# Editing a nanobody against glycine cleavage system H protein

Our target was the glycine cleavage system H protein of Clostridium botulinum: MKVLNNLLYTGDHEWVRVEDNKAYIGISDCAQRMLSDIVFVELPEVDDEIAKGETFATIESVKAASDSYMPVSGTIVEINEELEDNPAALNEDPYGSWIAAIEMSDKSELEELIKPEVYEKICEELDKEA

Our starting nanobody, numbered sequentially along its chain, was: QVQLVESGGGVVQPGRSLRLSCAASGFTFSVYNMGWYRQAPGKQRELVARILVLGTVRNYADSVKGRFTISRDNSKNTMYLQMNSLKPEDTAVYYCAAGPSMKSEEQVDHWGQGTQVTVSS

In silico complex, binder last:
Amino acid sequence: MKVLNNLLYTGDHEWVRVEDNKAYIGISDCAQRMLSDIVFVELPEVDDEIAKGETFATIESVKAASDSYMPVSGTIVEINEELEDNPAALNEDPYGSWIAAIEMSDKSELEELIKPEVYEKICEELDKEA
Amino acid sequence: QVQLVESGGGVVQPGRSLRLSCAASGFTFSVYNMGWYRQAPGKQRELVARILVLGTVRNYADSVKGRFTISRDNSKNTMYLQMNSLKPEDTAVYYCAAGPSMKSEEQVDHWGQGTQVTVSS
């Protein structure tokens, strides 16, 4: 189970990579392991304005259908269209397979996200429970 | 063994308040997302509120927004639901739920036995 040190994380197991006022969003290695084989991703639309905590994508696996919630408020500026044809990329390379990029509207919301050190401990303990 | 034990249910008049508690044991509470589900007679079980591991992210069903407040105390392994301005339509069995993900019912690892809340005059 892999956790990258240059990202921020949510309790819902999304990752966020911050580049100035822009953020890339995906699901963690921990999340893809919990979901098993991912078979469908419903992406947002470019220019959608989505508030923190609202659904921005839906991920379907052989095990469950799961909404992904916006980790910080923003406007969708890019979507990863490859996930429509190859949703298994989220299983194979979760950190290379971002789902959407946003222009953040409130950067102070980043302070509520989980730092890599804390997130790694959460994932390690969950793995022991499995 | 994992246990989730709900308490605080009862019979109350409309407009009154109740506070539910869920005491957890047998797993590492602080790394689990938690939620309250409810099931009214003849209805599907529905998520009422959920709270993530750090306690800072909370989500509510539209029907309870502004009236219910979820919280957790990781030092006591306890989750709470403060239910204000109760209505007859809030009548249901309320279940404590725990999972590494609280995005869908299928991802819940542990369920409590439920506590009955009845709102009637």

Every structure and change in binding reported here was predicted, not measured.

## Mutant 1: T28R/R50N/P100Y

T28R/R50N/P100Y, one edit in each CDR loop, was predicted to impair binding. Consider what we gave up. The binder's T28 had hydrogen-bonded to target E125 and E129, its R50 had formed a salt bridge with target D12, and its P100 had rested against target M34 and L126. Asparagine lacks arginine's charge, and tyrosine needs much more room than proline. Either might have mattered, but the mutant could not be placed reliably, and we kept the starting design.

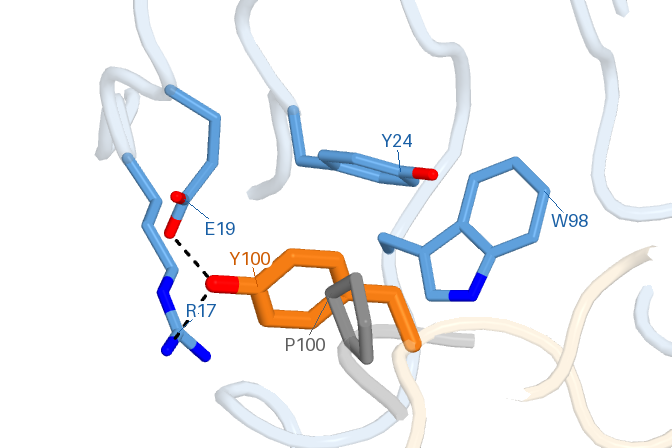
P100Y near target R17, E19, Y24 and W98, with the old binder overlaid on the new pose, the old side chain gray, the new one orange and target residues blue. In every panel, a dashed line is a polar contact in that particular model; only those that persist from model to model count as bonds in the text.

## Mutant 2: R50V/P100S/E106K

Versus the best design so far, R50V/P100S/E106K was predicted to be the weaker binder. Again we removed the CDR2 arginine that paired with target D12, a plausible cost. In CDR3, E106K put a positive charge where the binder had brushed target K63, perhaps inviting repulsion. With the new pose uncertain, both ideas remained guesses.

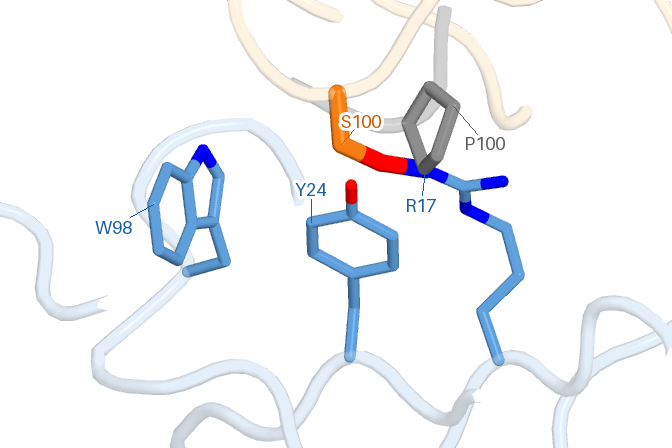
P100S near target R17, Y24 and W98, with the old binder overlaid on the new pose.

## Mutant 3: L52S/K103H/S104I

For the binder carrying L52S/K103H/S104I, the modelled association was probably disfavored relative to the best design so far. In CDR2, L52 had lain against target G11 and D12. In CDR3, K103 had hydrogen-bonded to the backbone of target D12 and formed a salt bridge with E14. Serine offers less packing surface than leucine, and histidine is mostly neutral, but we had no trustworthy pose in which to check the consequences.

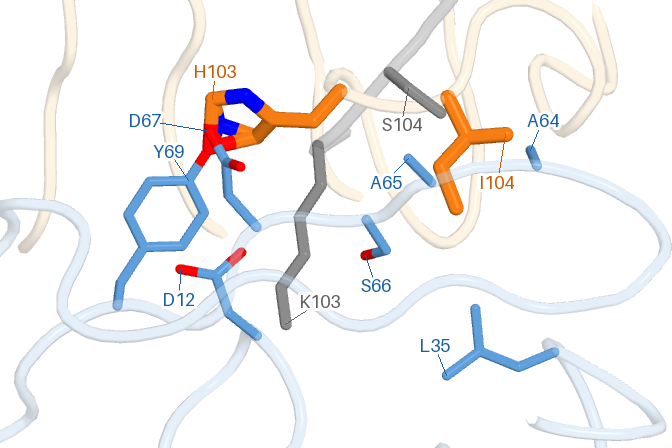
K103H and S104I with target D12, L35, A64 through D67, and Y69.

## Mutant 4: F27N/N33S/P100M

Where F27N/N33S/P100M was made, predicted affinity fell sharply. In CDR1, N33 had hydrogen-bonded to the backbone of target G11, which a shorter serine might not reach. The binder's F27 had only grazed the target, though an aromatic residue there often supports the loop itself. No clear binding mode emerged, so we could not apportion the blame.

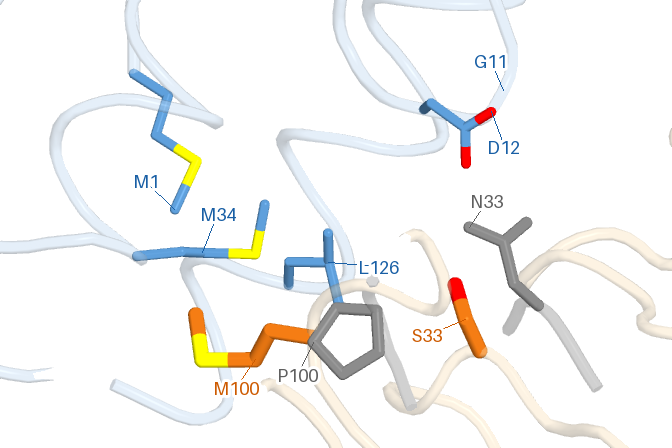
P100M and N33S with target M1, G11, D12, M34 and L126.

## Mutant 5: S104E

S104E made essentially no difference to predicted binding. This CDR3 serine had skimmed target A64 and A65, and glutamate skimmed only A65, finding no partner for its charge. Elsewhere, binder E106 gained packing against target A64, while binder R50 lost its packing against target Y69 and binder K103 its hydrogen bond to target D12. We stayed with the starting design.

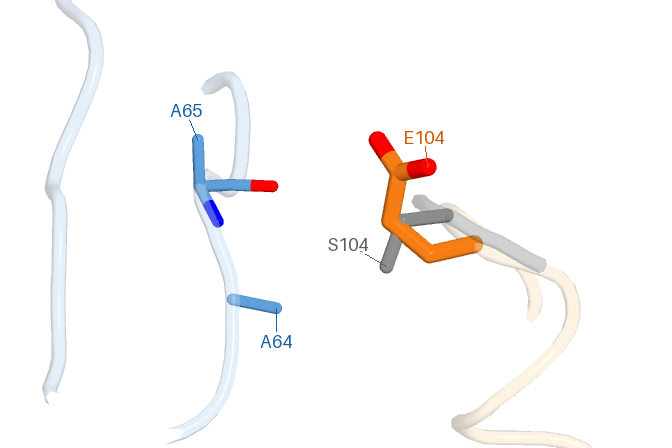
S104E beside target A64 and A65.

## Mutant 6: V31M/R50Y/S104Y

Against the best design so far, V31M/R50Y/S104Y was computed to be the weaker binder. In CDR1, V31 had nestled against I122, E125 and L126 on a target helix, and we could not tell with confidence where methionine went. Notice that all three mutants lacking R50 fared worse. That fitted a useful salt bridge, although each carried other edits too.

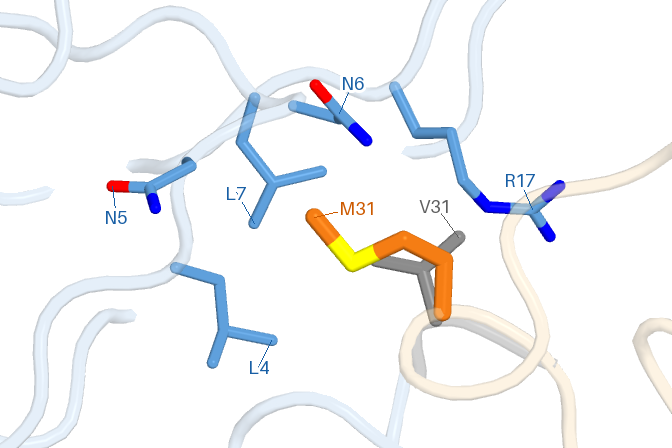
V31M near target L4, N5, N6, L7 and R17, with the old binder overlaid on the new pose.

## Mutant 7: V31H/L54V/Q107V

With V31H/L54V/Q107V, predicted association was strongly disfavored relative to the best design so far. Histidine put a polar ring where the binder's V31 had met a largely hydrophobic patch, which may have been a poor match. We also shortened L54 in CDR2, which had leaned on target I114, and replaced the lightly engaged Q107 in CDR3. The pose was too uncertain to explain the loss.

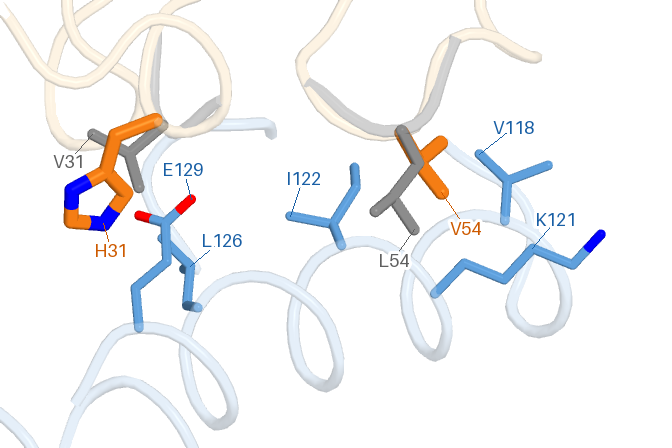
V31H and L54V near target V118, K121, I122, L126 and E129, with the old binder overlaid on the new pose.

## Mutant 8: V53P/L54G/R58T

Where V53P/L54G/R58T was made, all within CDR2, computed affinity was roughly preserved. Glycine gave up the leucine's packing against target I114, proline just grazed target G11, and binder position 58 made no lasting contact before or after. Binder N59 gained a hydrogen bond to the backbone of target G53. The leucine therefore looked dispensable, but we carried none of these edits forward.

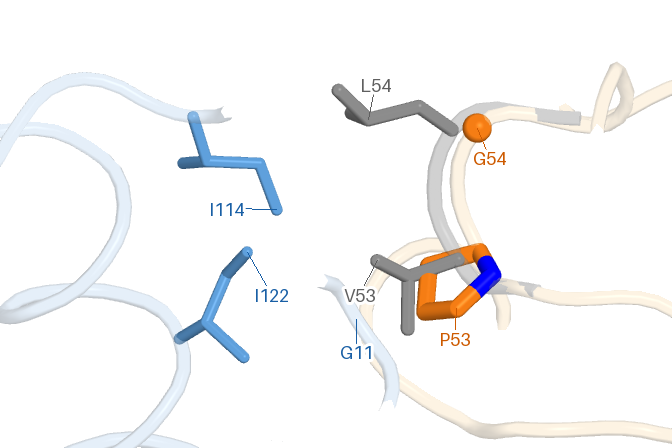
V53P and L54G with target G11, I114 and I122.

## Mutant 9: P100A

P100A was predicted to improve binding greatly, and here we could credit a single edit. Alanine in CDR3 kept the backbone hydrogen bond to target H13 and the packing against L126, while the neighbouring binder residue, S101, took over the contact with target M34.

Why so much from so little? The contacts alone did not explain it. Proline restricts the backbone, so removing its ring may have let the loop settle more comfortably without adding bulk. This became the best design so far.

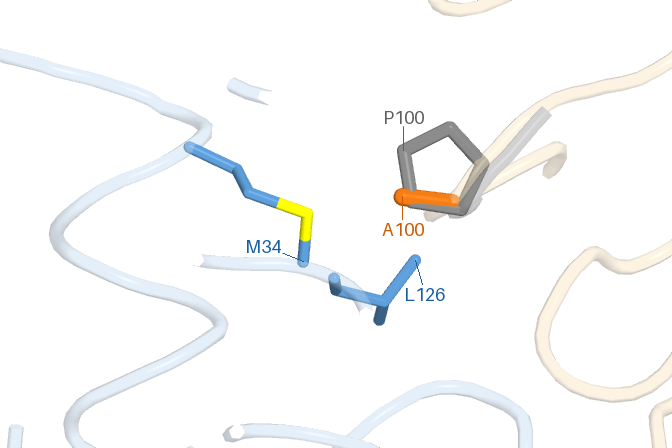
P100A beside target M34 and L126.

## Mutant 10: V53N/K103S/Q107L

Versus the best design so far, V53N/K103S/Q107L was predicted to be a slightly stronger binder. In CDR3, S103 gave up the lysine's links to target D12 and E14, but hydrogen-bonded to S66 and stayed against Y69. Binder L107 packed against target K63 and A64, whose aliphatic portions could suit a leucine, while binder N53 remained peripheral.

Elsewhere, binder Y32 and N59 gained hydrogen bonds to target E129 and Y69, respectively, and binder R58 formed a salt bridge with target D12. The gains apparently just outweighed the losses, and we kept all three edits.

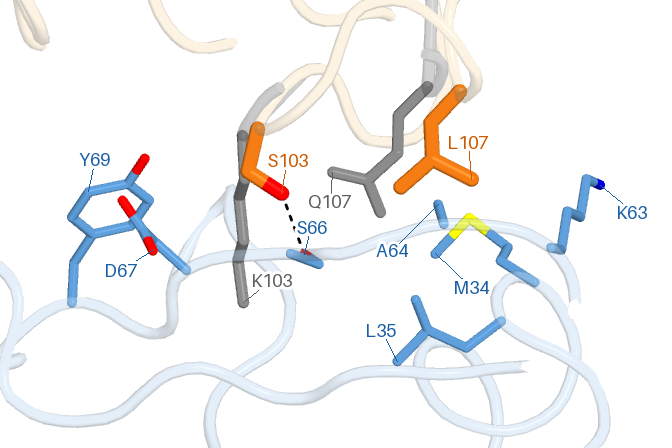
K103S and Q107L with target M34, L35, K63, A64, S66, D67 and Y69.

## Mutant 11: Y32I/N59I/A100D

For the binder carrying Y32I/N59I/A100D, modelled association was heavily disfavored relative to the best design so far. The isoleucines, in CDR1 and CDR2, could not supply the side-chain hydrogen bonds just gained to target E129 and Y69. Aspartate brought a charge to the position facing target M34 and L126, where burial would likely be costly. Without a dependable pose, that remained an inference.

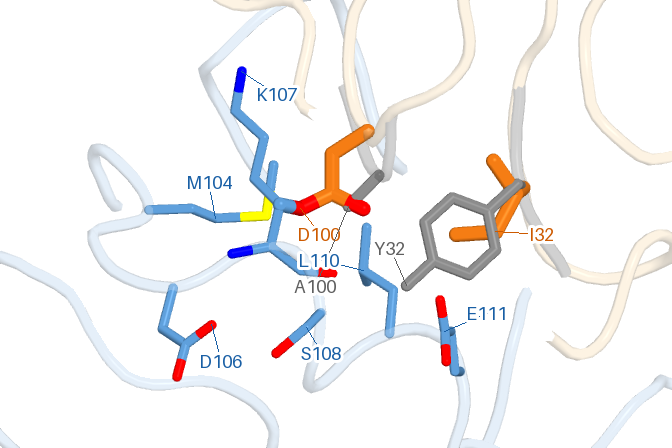
A100D and Y32I near target M104, D106, K107, S108, L110 and E111, with the old binder overlaid on the new pose.

## Mutant 12: V31I

With V31I, predicted affinity stayed about level. Isoleucine met the same target residues as valine, I122, E125 and L126, so the extra carbon seemed tolerated but unrewarded. Binder R58 replaced N59 against target Y69, and binder T28 lost its hydrogen bond to target E125. We retained valine.

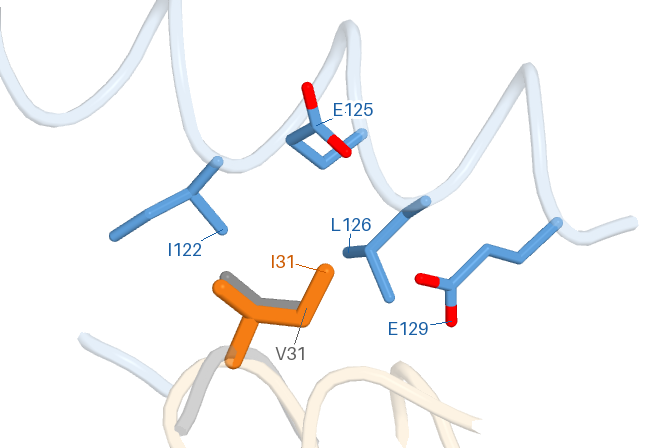
V31I with target I122, E125, L126 and E129.

## Mutant 13: L54G/G55D/S101F

L54G/G55D/S101F was predicted to improve binding. In CDR3, S101 had packed only against target M34, whereas phenylalanine reached H13, A31, M34 and L35, a mostly nonpolar surface well suited to an aromatic ring. In CDR2, G54 loosened the contact with target I114, while the binder's D55 added a hydrogen bond to the backbone of target G11.

Binder R50 and S103 gained packing against target Y69 and D67, respectively, as binder R58 and N59 lost their links to target D12 and Y69. The ring was a tempting explanation, but we never saw it tested alone. All three edits went forward.

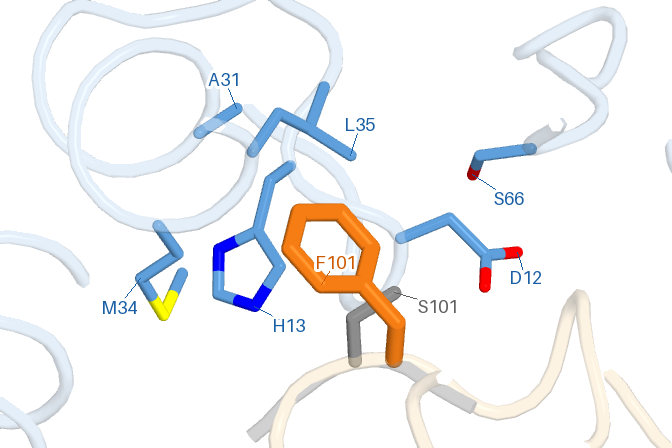
S101F with target D12, H13, A31, M34, L35 and S66.

## Mutant 14: G54Y/A100V/F101Y

Compared with the best design so far, G54Y/A100V/F101Y was computed to be a far weaker binder. Its Y54 gained packing against target I114 and I122, but its V100 and Y101 both lost target M34. The backbone hydrogen bond from binder position 100 to target H13 disappeared, as did one from binder S104 to target A65, although CDR3 picked up contacts with target S66 and D67. Perhaps the branched valine or the added hydroxyl at 101 disturbed a snug fit.

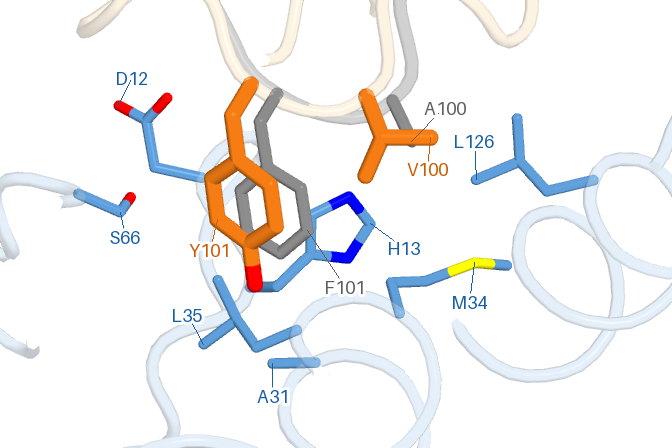
F101Y and A100V with target D12, H13, A31, M34, L35, S66 and L126.

## Mutant 15: F27R/V31W/N59A

For F27R/V31W/N59A, predicted association was much less favorable than for the best design so far. The binder's W31 reached target K121 but lost L126, and its T28 lost a backbone hydrogen bond to target E129. This suggested that the bulky ring displaced CDR1 along the helix. Binder positions 27 and 59 had little target contact before or after, though losing F27 might have unsettled the loop.

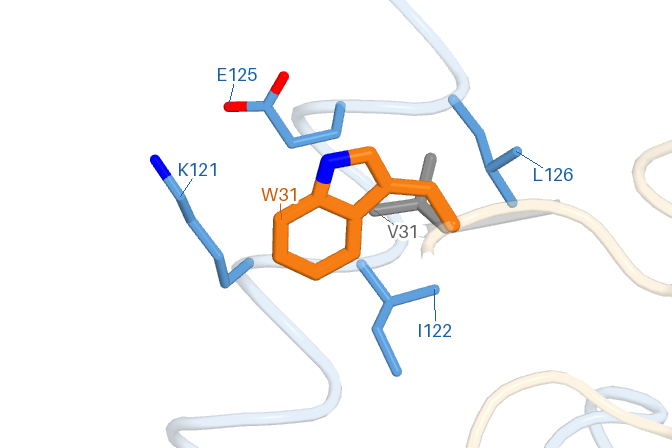
V31W with target K121, I122, E125 and L126.

## What this target wants from a binder

Our best design overall was mutant 13, carrying V53N/L54G/G55D/P100A/S101F/K103S/Q107L and predicted to bind far better than the start: QVQLVESGGGVVQPGRSLRLSCAASGFTFSVYNMGWYRQAPGKQRELVARILNGDTVRNYADSVKGRFTISRDNSKNTMYLQMNSLKPEDTAVYYCAAGAFMSSEELVDHWGQGTQVTVSS

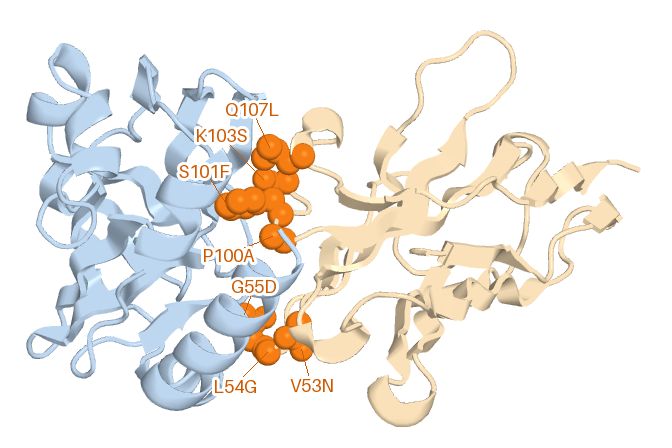
The whole final complex, with the target pale blue, the binder pale orange and side chains that differ from the start as orange spheres.

So what did the predictions favor? Most clearly, alanine at binder position 100, beside target M34 and L126, with its backbone bonded to target H13. Within combined edits, they also favored phenylalanine at 101 on the adjoining nonpolar patch, a small hydrogen-bonding residue at 103, leucine at 107 and aspartate at 55.

The favored binder kept a compact hydrophobic residue at 31, with T28 and Y32 alongside it on the target helix. It also kept N33, L52 and the positively charged R50 against the target's G11 and D12.

The predictions disfavored mutants with larger or charged replacements at binder position 100, rings at 31, or the loss of F27 or R50. Those edits always came with others, so each is a caution rather than a rule.